# Fitting a minibinder to HxsD

How can a helix cover an oily patch of β-sheet while also satisfying the acidic and polar groups around it? That is the problem posed by this site on HxsD, a His-Xaa-Ser system protein from Gammaproteobacteria.

Target sequence: MKLRAAISASPYDADYDMALMYCFDSVQNYCFSLTRAPNSDEIEVMVVDQVNHKTDDLTLQLHRNHLKAIINFALAKLLDGHEEYVIEFTANEQEHENLQRSLEKIFEGKKGLSICTF

Starting binder, 67 residues: NKKLSAEERKERLRLTLIAKKLWRAFGEKIAEENGSVSPSDFPPFPFEEFSIEELKAVIEALRRALQ

Structure prediction before any mutation:
Amino acid sequence: MKLRAAISASPYDADYDMALMYCFDSVQNYCFSLTRAPNSDEIEVMVVDQVNHKTDDLTLQLHRNHLKAIINFALAKLLDGHEEYVIEFTANEQEHENLQRSLEKIFEGKKGLSICTF
Amino acid sequence: NKKLSAEERKERLRLTLIAKKLWRAFGEKIAEENGSVSPSDFPPFPFEEFSIEELKAVIEALRRALQ
């Protein structure tokens, strides 16, 4: 699944007590979102519009201008059937650093996050 | 009908996510109160079509309902 998305991300949203990343493709009307509460051992994935599941098994690569998410087959069937998401975005350096910090909070204590910005 | 600034667009995205999560939580609360009904019995609400003001109003209503 390939998306061209606008992104809102925060390492901590004090009003709603979570780390978040929300990616939205307005042309396809399709979201990809990761959230995690401070007391949770699971990441909640939201796709399409409001198709949500929690998981411990998620791979995410942060590149300079895209994200690559890989999910296992079982989770993909519970969502919308896609095992891979490529999410293209535009971000300045400050926005990219904020996105990285947000993902680091979401994946805190977990494997699966790779930062591939060279 | 005014175009949003870059910061307003990011705020709107944030509020959209929050509204979707609170809507899901509300559906789960109602399902729990009425027995074993799936949260999927609550169809997606078109929050992407809402203004910032509409999103804030819905979020406030949902937060009150979840208390």

All structures and binding effects here are computational predictions, not laboratory measurements. Each mutant is made from the best design so far, the incumbent.

## 1. R14Y+K20H

Problem: Would R14Y+K20H loosen the binder's hold?

Solution: Yes, the predicted hold weakens. In the binder's first helix, R14 forms salt bridges with target D13 and D15, while K20 pairs with target D49. The mutant cannot be placed reliably, plausibly because both replacements give up positive charge.

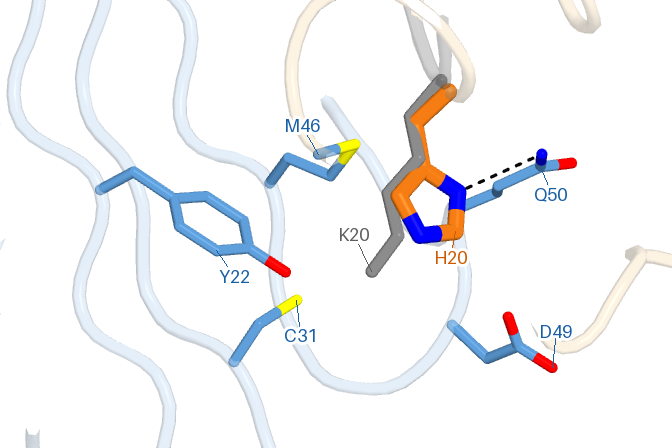
K20H, with the old side chain gray, the new one orange, and target residues including Y22 and D49 blue. Dashes in these pictures mark polar contacts in a single prediction; the text follows the consensus of the predictions, so the two can differ.

## 2. K20R

Problem: We need a binder at least as good as the incumbent. Does K20R clear that bar?

Solution: No, it is predicted to fall short. Arginine keeps hydrogen bonds to target Y22 and the D49 backbone, but loses the D49 salt bridge and contact with target Q50. Binder F45 also loses its backbone hydrogen bond to that glutamine. Shape seems to matter alongside charge.

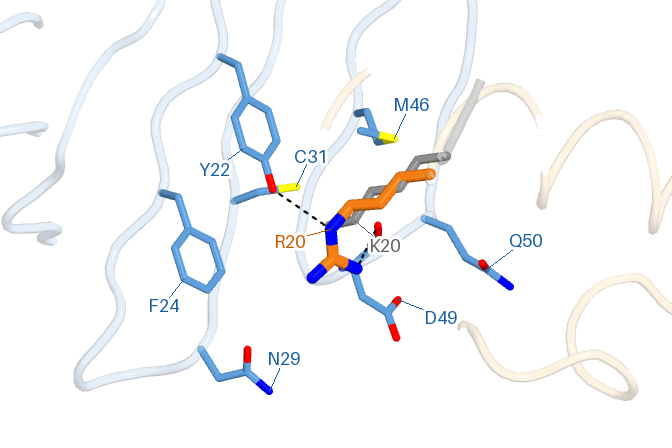
K20R beside target Y22, M46, D49 and Q50.

## 3. W23Y+R63K

Problem: Rank W23Y+R63K against the incumbent: which binds more strongly?

Solution: Neither; they are modelled as about equivalent, so the incumbent stays. Either ring at binder position 23 only grazes target Q50. In the second helix, K63 preserves arginine's contact with target Y16 and adds a hydrogen bond, without evident benefit.

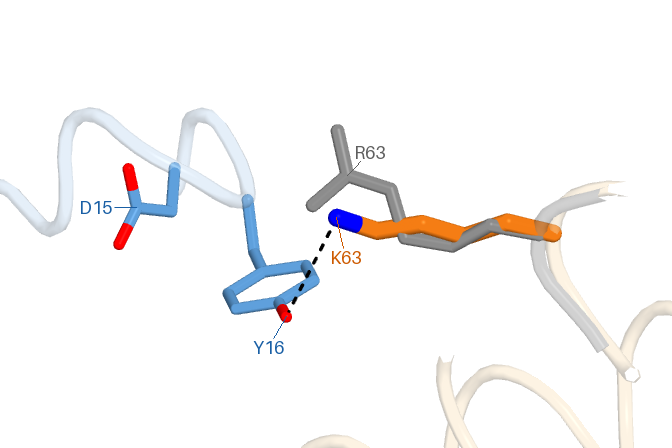
R63K near target D15 and Y16.

## 4. R14E+T16Y

Problem: Is R14E+T16Y likely to compromise the grip?

Solution: Yes, severely, according to the prediction, and no dependable binding arrangement emerges. Glutamate may repel target D13 and D15, which arginine attracts, while tyrosine may crowd target Y22, where the smaller threonine rests. Either could be responsible.

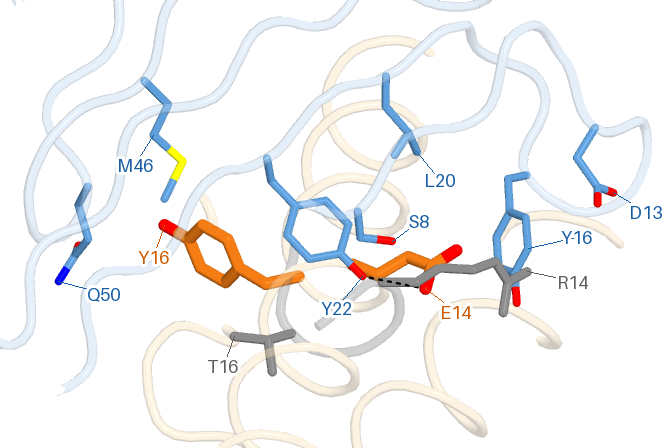
R14E+T16Y with target D13, L20 and Y22.

## 5. R24I

Problem: Does R24I at least match the incumbent?

Solution: Yes, it is predicted to surpass it, and becomes the incumbent. Arginine hardly engages target Q50 and N52, whereas compact, branched isoleucine nestles against both. Binder K21 also gains a hydrogen bond to target N52 while leaving target M18. Even polar residues apparently offer a useful surface for nonpolar packing.

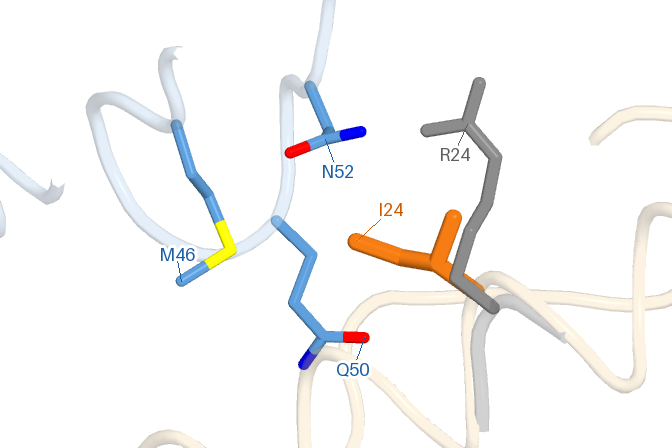
R24I beside target M46, Q50 and N52.

## 6. K20N+P44Q

Problem: Which holds more tightly, K20N+P44Q or the incumbent?

Solution: The incumbent, by a wide computed margin. Short, neutral asparagine hydrogen-bonds to target Q50 but forfeits lysine's bonds to target Y22 and D49. In the binder's loop, Q44 loses most of proline's contact with target D49, and F45 loses its backbone hydrogen bond. The new bond seems poor compensation.

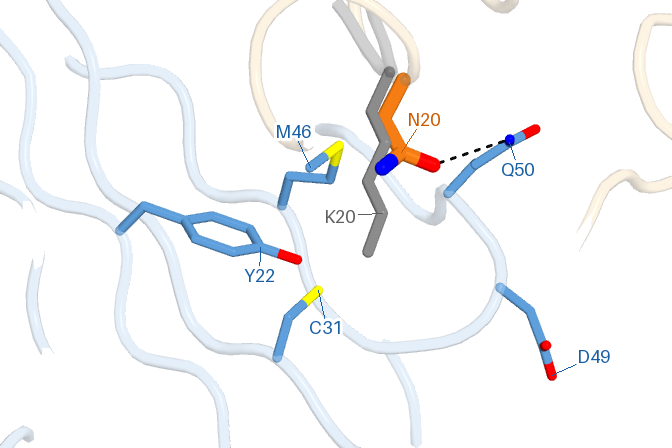
K20N among target Y22, M46, D49 and Q50.

## 7. K10L+T16W

Problem: Would K10L+T16W weaken the attachment?

Solution: Yes, a large loss is predicted, and the binder's placement becomes uncertain. Binder K10 makes a backbone hydrogen bond to target S8 and a salt bridge with target E95. Leucine cannot supply that charge, and bulky tryptophan may not fit where T16 meets target Y22.

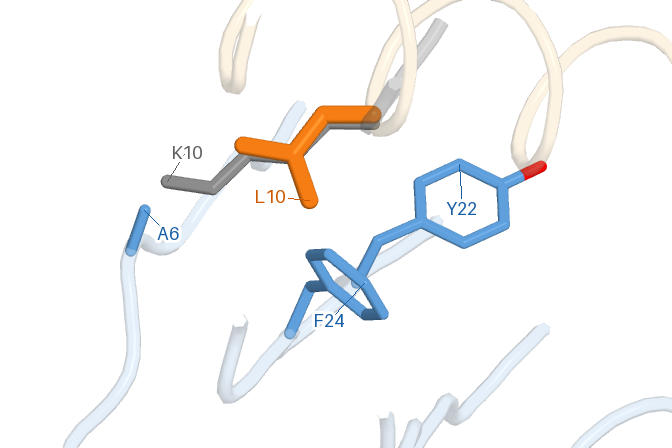
K10L near target A6, Y22 and F24, with the old binder overlaid on the new pose.

## 8. L13K+L17P

Problem: Does L13K+L17P meet the incumbent's standard?

Solution: No, it is expected to fall far below, with no trustworthy pose. Binder L13 covers target A6, I7, S8 and Y22, while L17 lies against target L20, Y22 and T35. Lysine would bring charge into this largely nonpolar patch, and proline, lacking a backbone amide hydrogen, probably disrupts the helix.

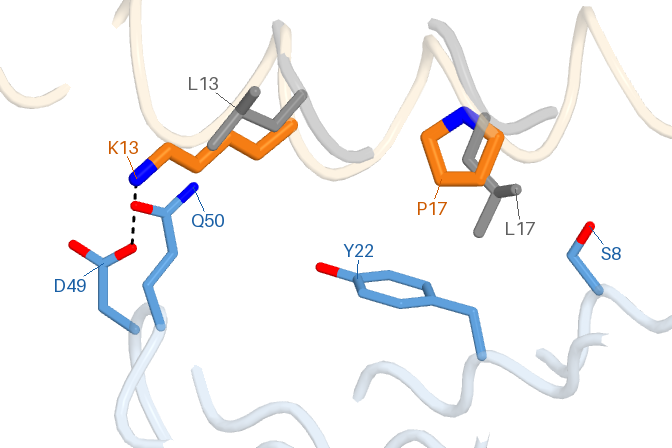
L13K+L17P near target S8 and Y22, with the old binder overlaid on the new pose.

## 9. K20Y+R63N

Problem: Set K20Y+R63N against the incumbent: which is stronger?

Solution: The incumbent is predicted to be far stronger. Tyrosine cannot reproduce lysine's salt bridge with target D49, and asparagine may not reach the target D15 backbone, which binder R63 now hydrogen-bonds. The mutant's own contacts are too uncertain to interpret.

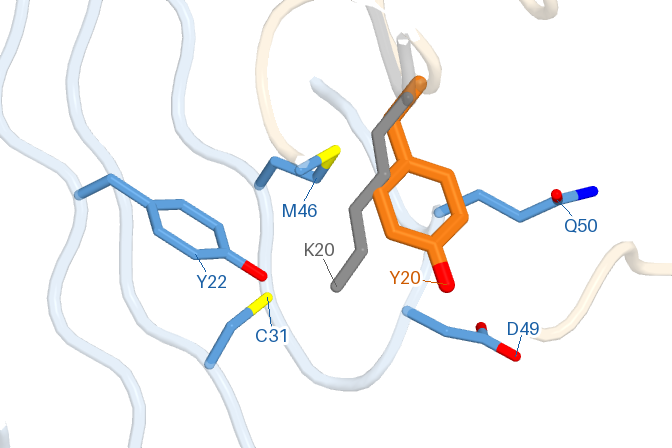
K20Y with target Y22, M46 and D49.

## 10. L13V+F47Y

Problem: Would L13V+F47Y compromise the hold?

Solution: Yes, the modelled hold slackens. Shorter valine retains target Y22 but loses target A6, I7 and S8, suggesting that leucine's reach matters. Binder position 47 stays marginal with either ring, though its effect cannot be separated. Binder K21 also loses its bond to target N52.

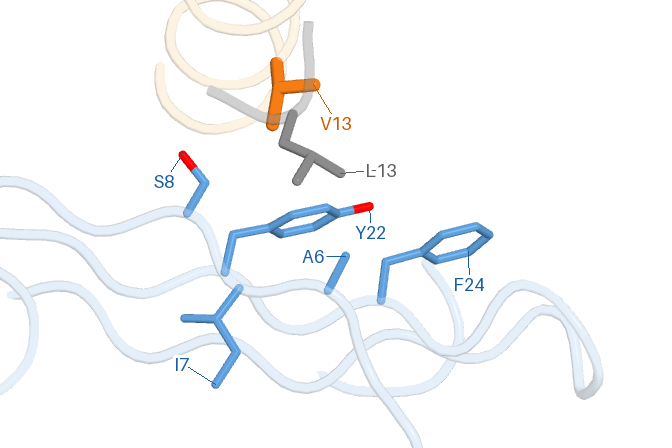
L13V beside target A6, I7, S8 and Y22.

## 11. E48D

Problem: Is E48D at least as good as the incumbent?

Solution: Yes, it roughly matches it in the prediction, but is not carried forward. Either acid in this binder loop hydrogen-bonds to target Y22, touches target F24 and sits near the like charge of target D49. Shortening the side chain apparently changes little.

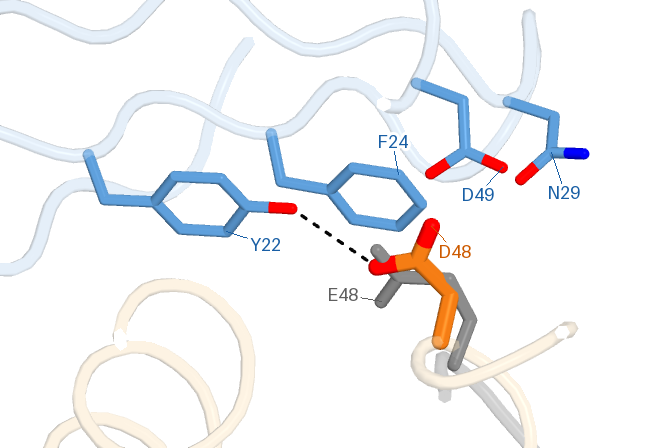
E48D near target Y22, F24 and D49.

## 12. R14Q

Problem: Which binds more strongly, R14Q or the incumbent?

Solution: The prediction favors the incumbent. Glutamine hydrogen-bonds to target D13 and touches target L20, but surrenders the salt bridges to target D13 and D15. Binder E48 also loses its bond to target Y22. This lone replacement suggests that the acidic loop prefers a charged partner.

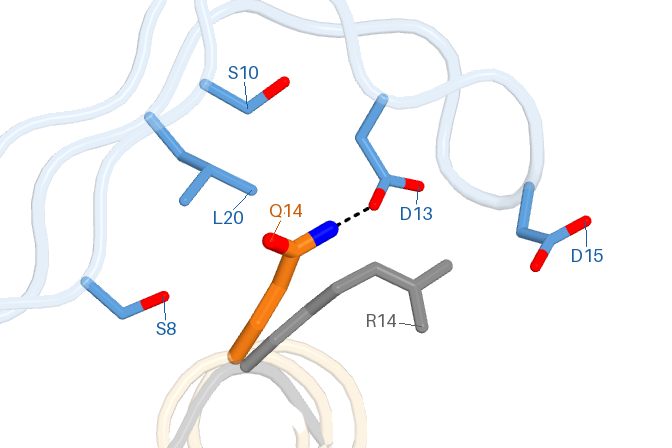
R14Q with target D13, D15 and L20.

## 13. R14V+L17A

Problem: Is R14V+L17A likely to loosen the grip?

Solution: Yes, predicted binding drops sharply. Valine touches target S8 instead of pairing with the aspartates, and alanine keeps target Y22 but loses target L20 and T35. Lost charge and thinner packing may both contribute.

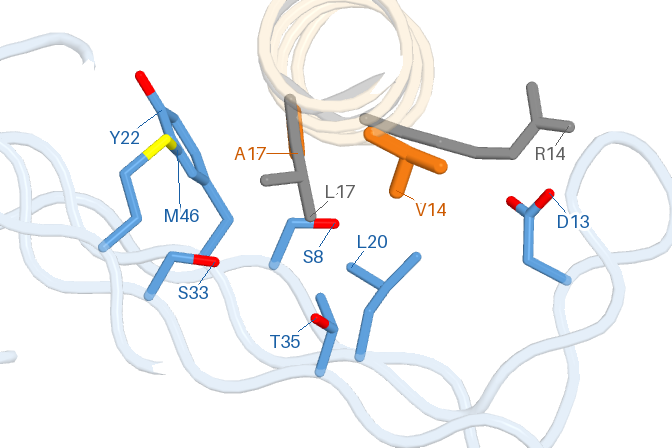
R14V+L17A among target S8, D13, L20, Y22 and T35.

## 14. A6R+P44H

Problem: Does A6R+P44H clear the bar set by the incumbent?

Solution: Yes, it is computed to exceed it, and both replacements are kept. Where alanine has no lasting partner, arginine forms a salt bridge with target E95 and a hydrogen bond to the target T90 backbone. Histidine trades proline's packing against target D49 for a hydrogen bond. Together these seem to outweigh two costs: binder E7 now sits near the like-charged target E95, and binder F45 loses its bond to target Q50.

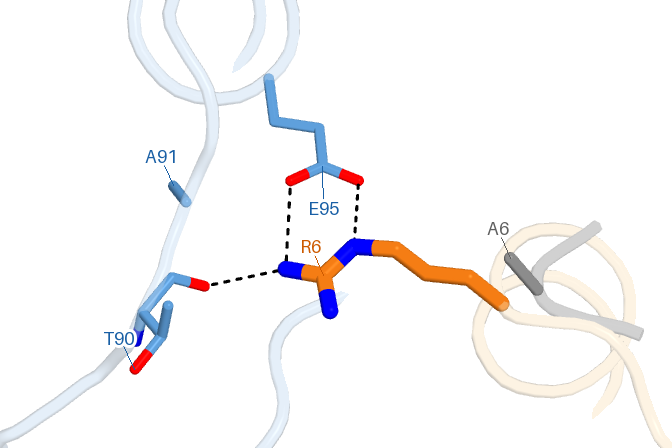
A6R beside target T90, A91 and E95.

## 15. K20Q+K21H

Problem: How does K20Q+K21H rank against the incumbent?

Solution: Far weaker in the prediction, with no credible docking. Binder K20 pairs with target D49, while binder K21 pairs with target E44 and hydrogen-bonds to target T35 and N52. Glutamine and mostly neutral histidine probably cannot sustain this network.

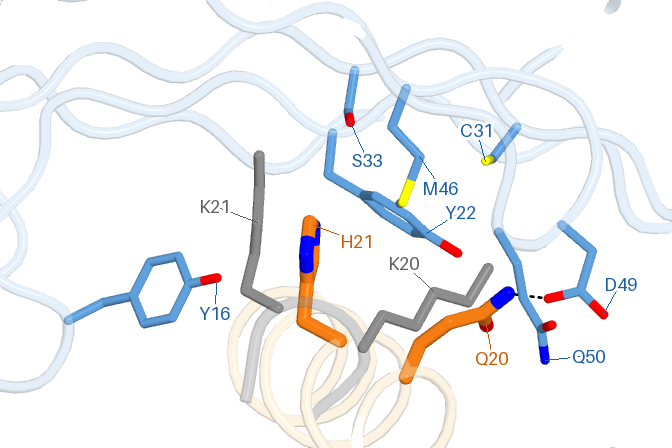
K20Q+K21H with target Y16, Y22, M46 and D49.

## 16. R9E+G27K

Problem: Would R9E+G27K compromise the hold?

Solution: Unlikely; the hold is predicted to tighten, and this mutant becomes the incumbent. Lysine reaches target Q50 with a hydrogen bond that glycine lacks. Binder position 9 makes no persistent contact before or after, so the new bond is a tempting explanation, but neither replacement is tested alone.

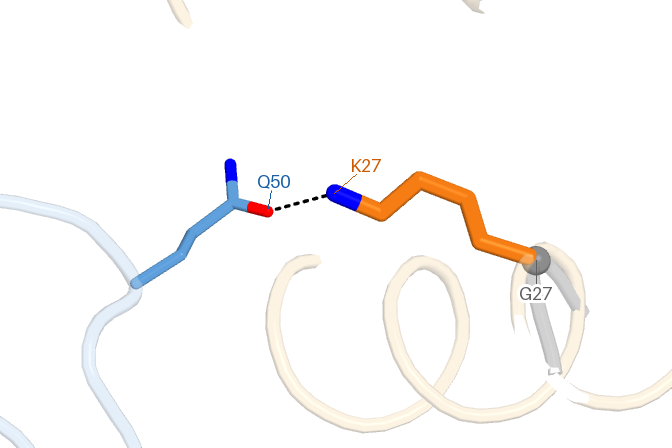
G27K beside target Q50.

## What HxsD wants from a binder

The best design carries A6R+R9E+R24I+G27K+P44H. It is predicted to bind far better than the start, with a confidently modelled interface.

Final sequence: NKKLSREEEKERLRLTLIAKKLWIAFKEKIAEENGSVSPSDFPHFPFEEFSIEELKAVIEALRRALQ

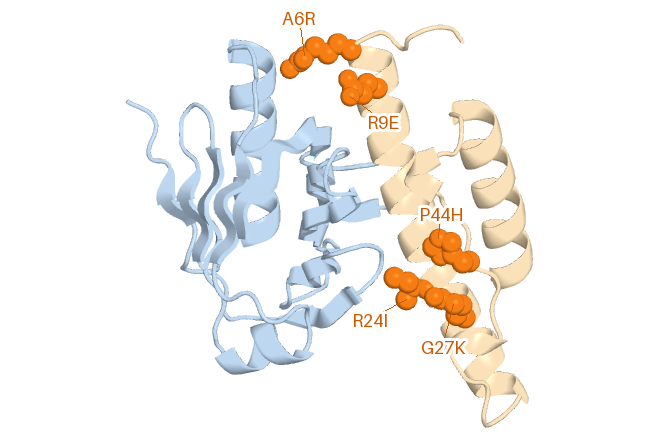
The final complex, with the target pale blue, the binder pale orange and side chains that differ from the start as orange spheres.

The predictions favor a first helix with a nonpolar centre and positive charges around it. Binder L13 and L17 supply the reach to cover the sheet around target Y22, and I24 fits against target Q50 and N52. Binder R14 faces target D13 and D15, while position 20 prefers lysine, even over arginine, for target D49. Binder K10 and K21 meet target E95 and E44, though their value is inferred only from paired replacements.

At the edges, the predictions favor hydrogen-bond donors such as binder R6, K27 and H44, again tested only in pairs. They tolerate E48D and W23Y+R63K. They disfavor removing charge at binder positions 14 and 20, and combinations that shrink the leucines, put charge or proline in their place, or bring a large ring to position 16.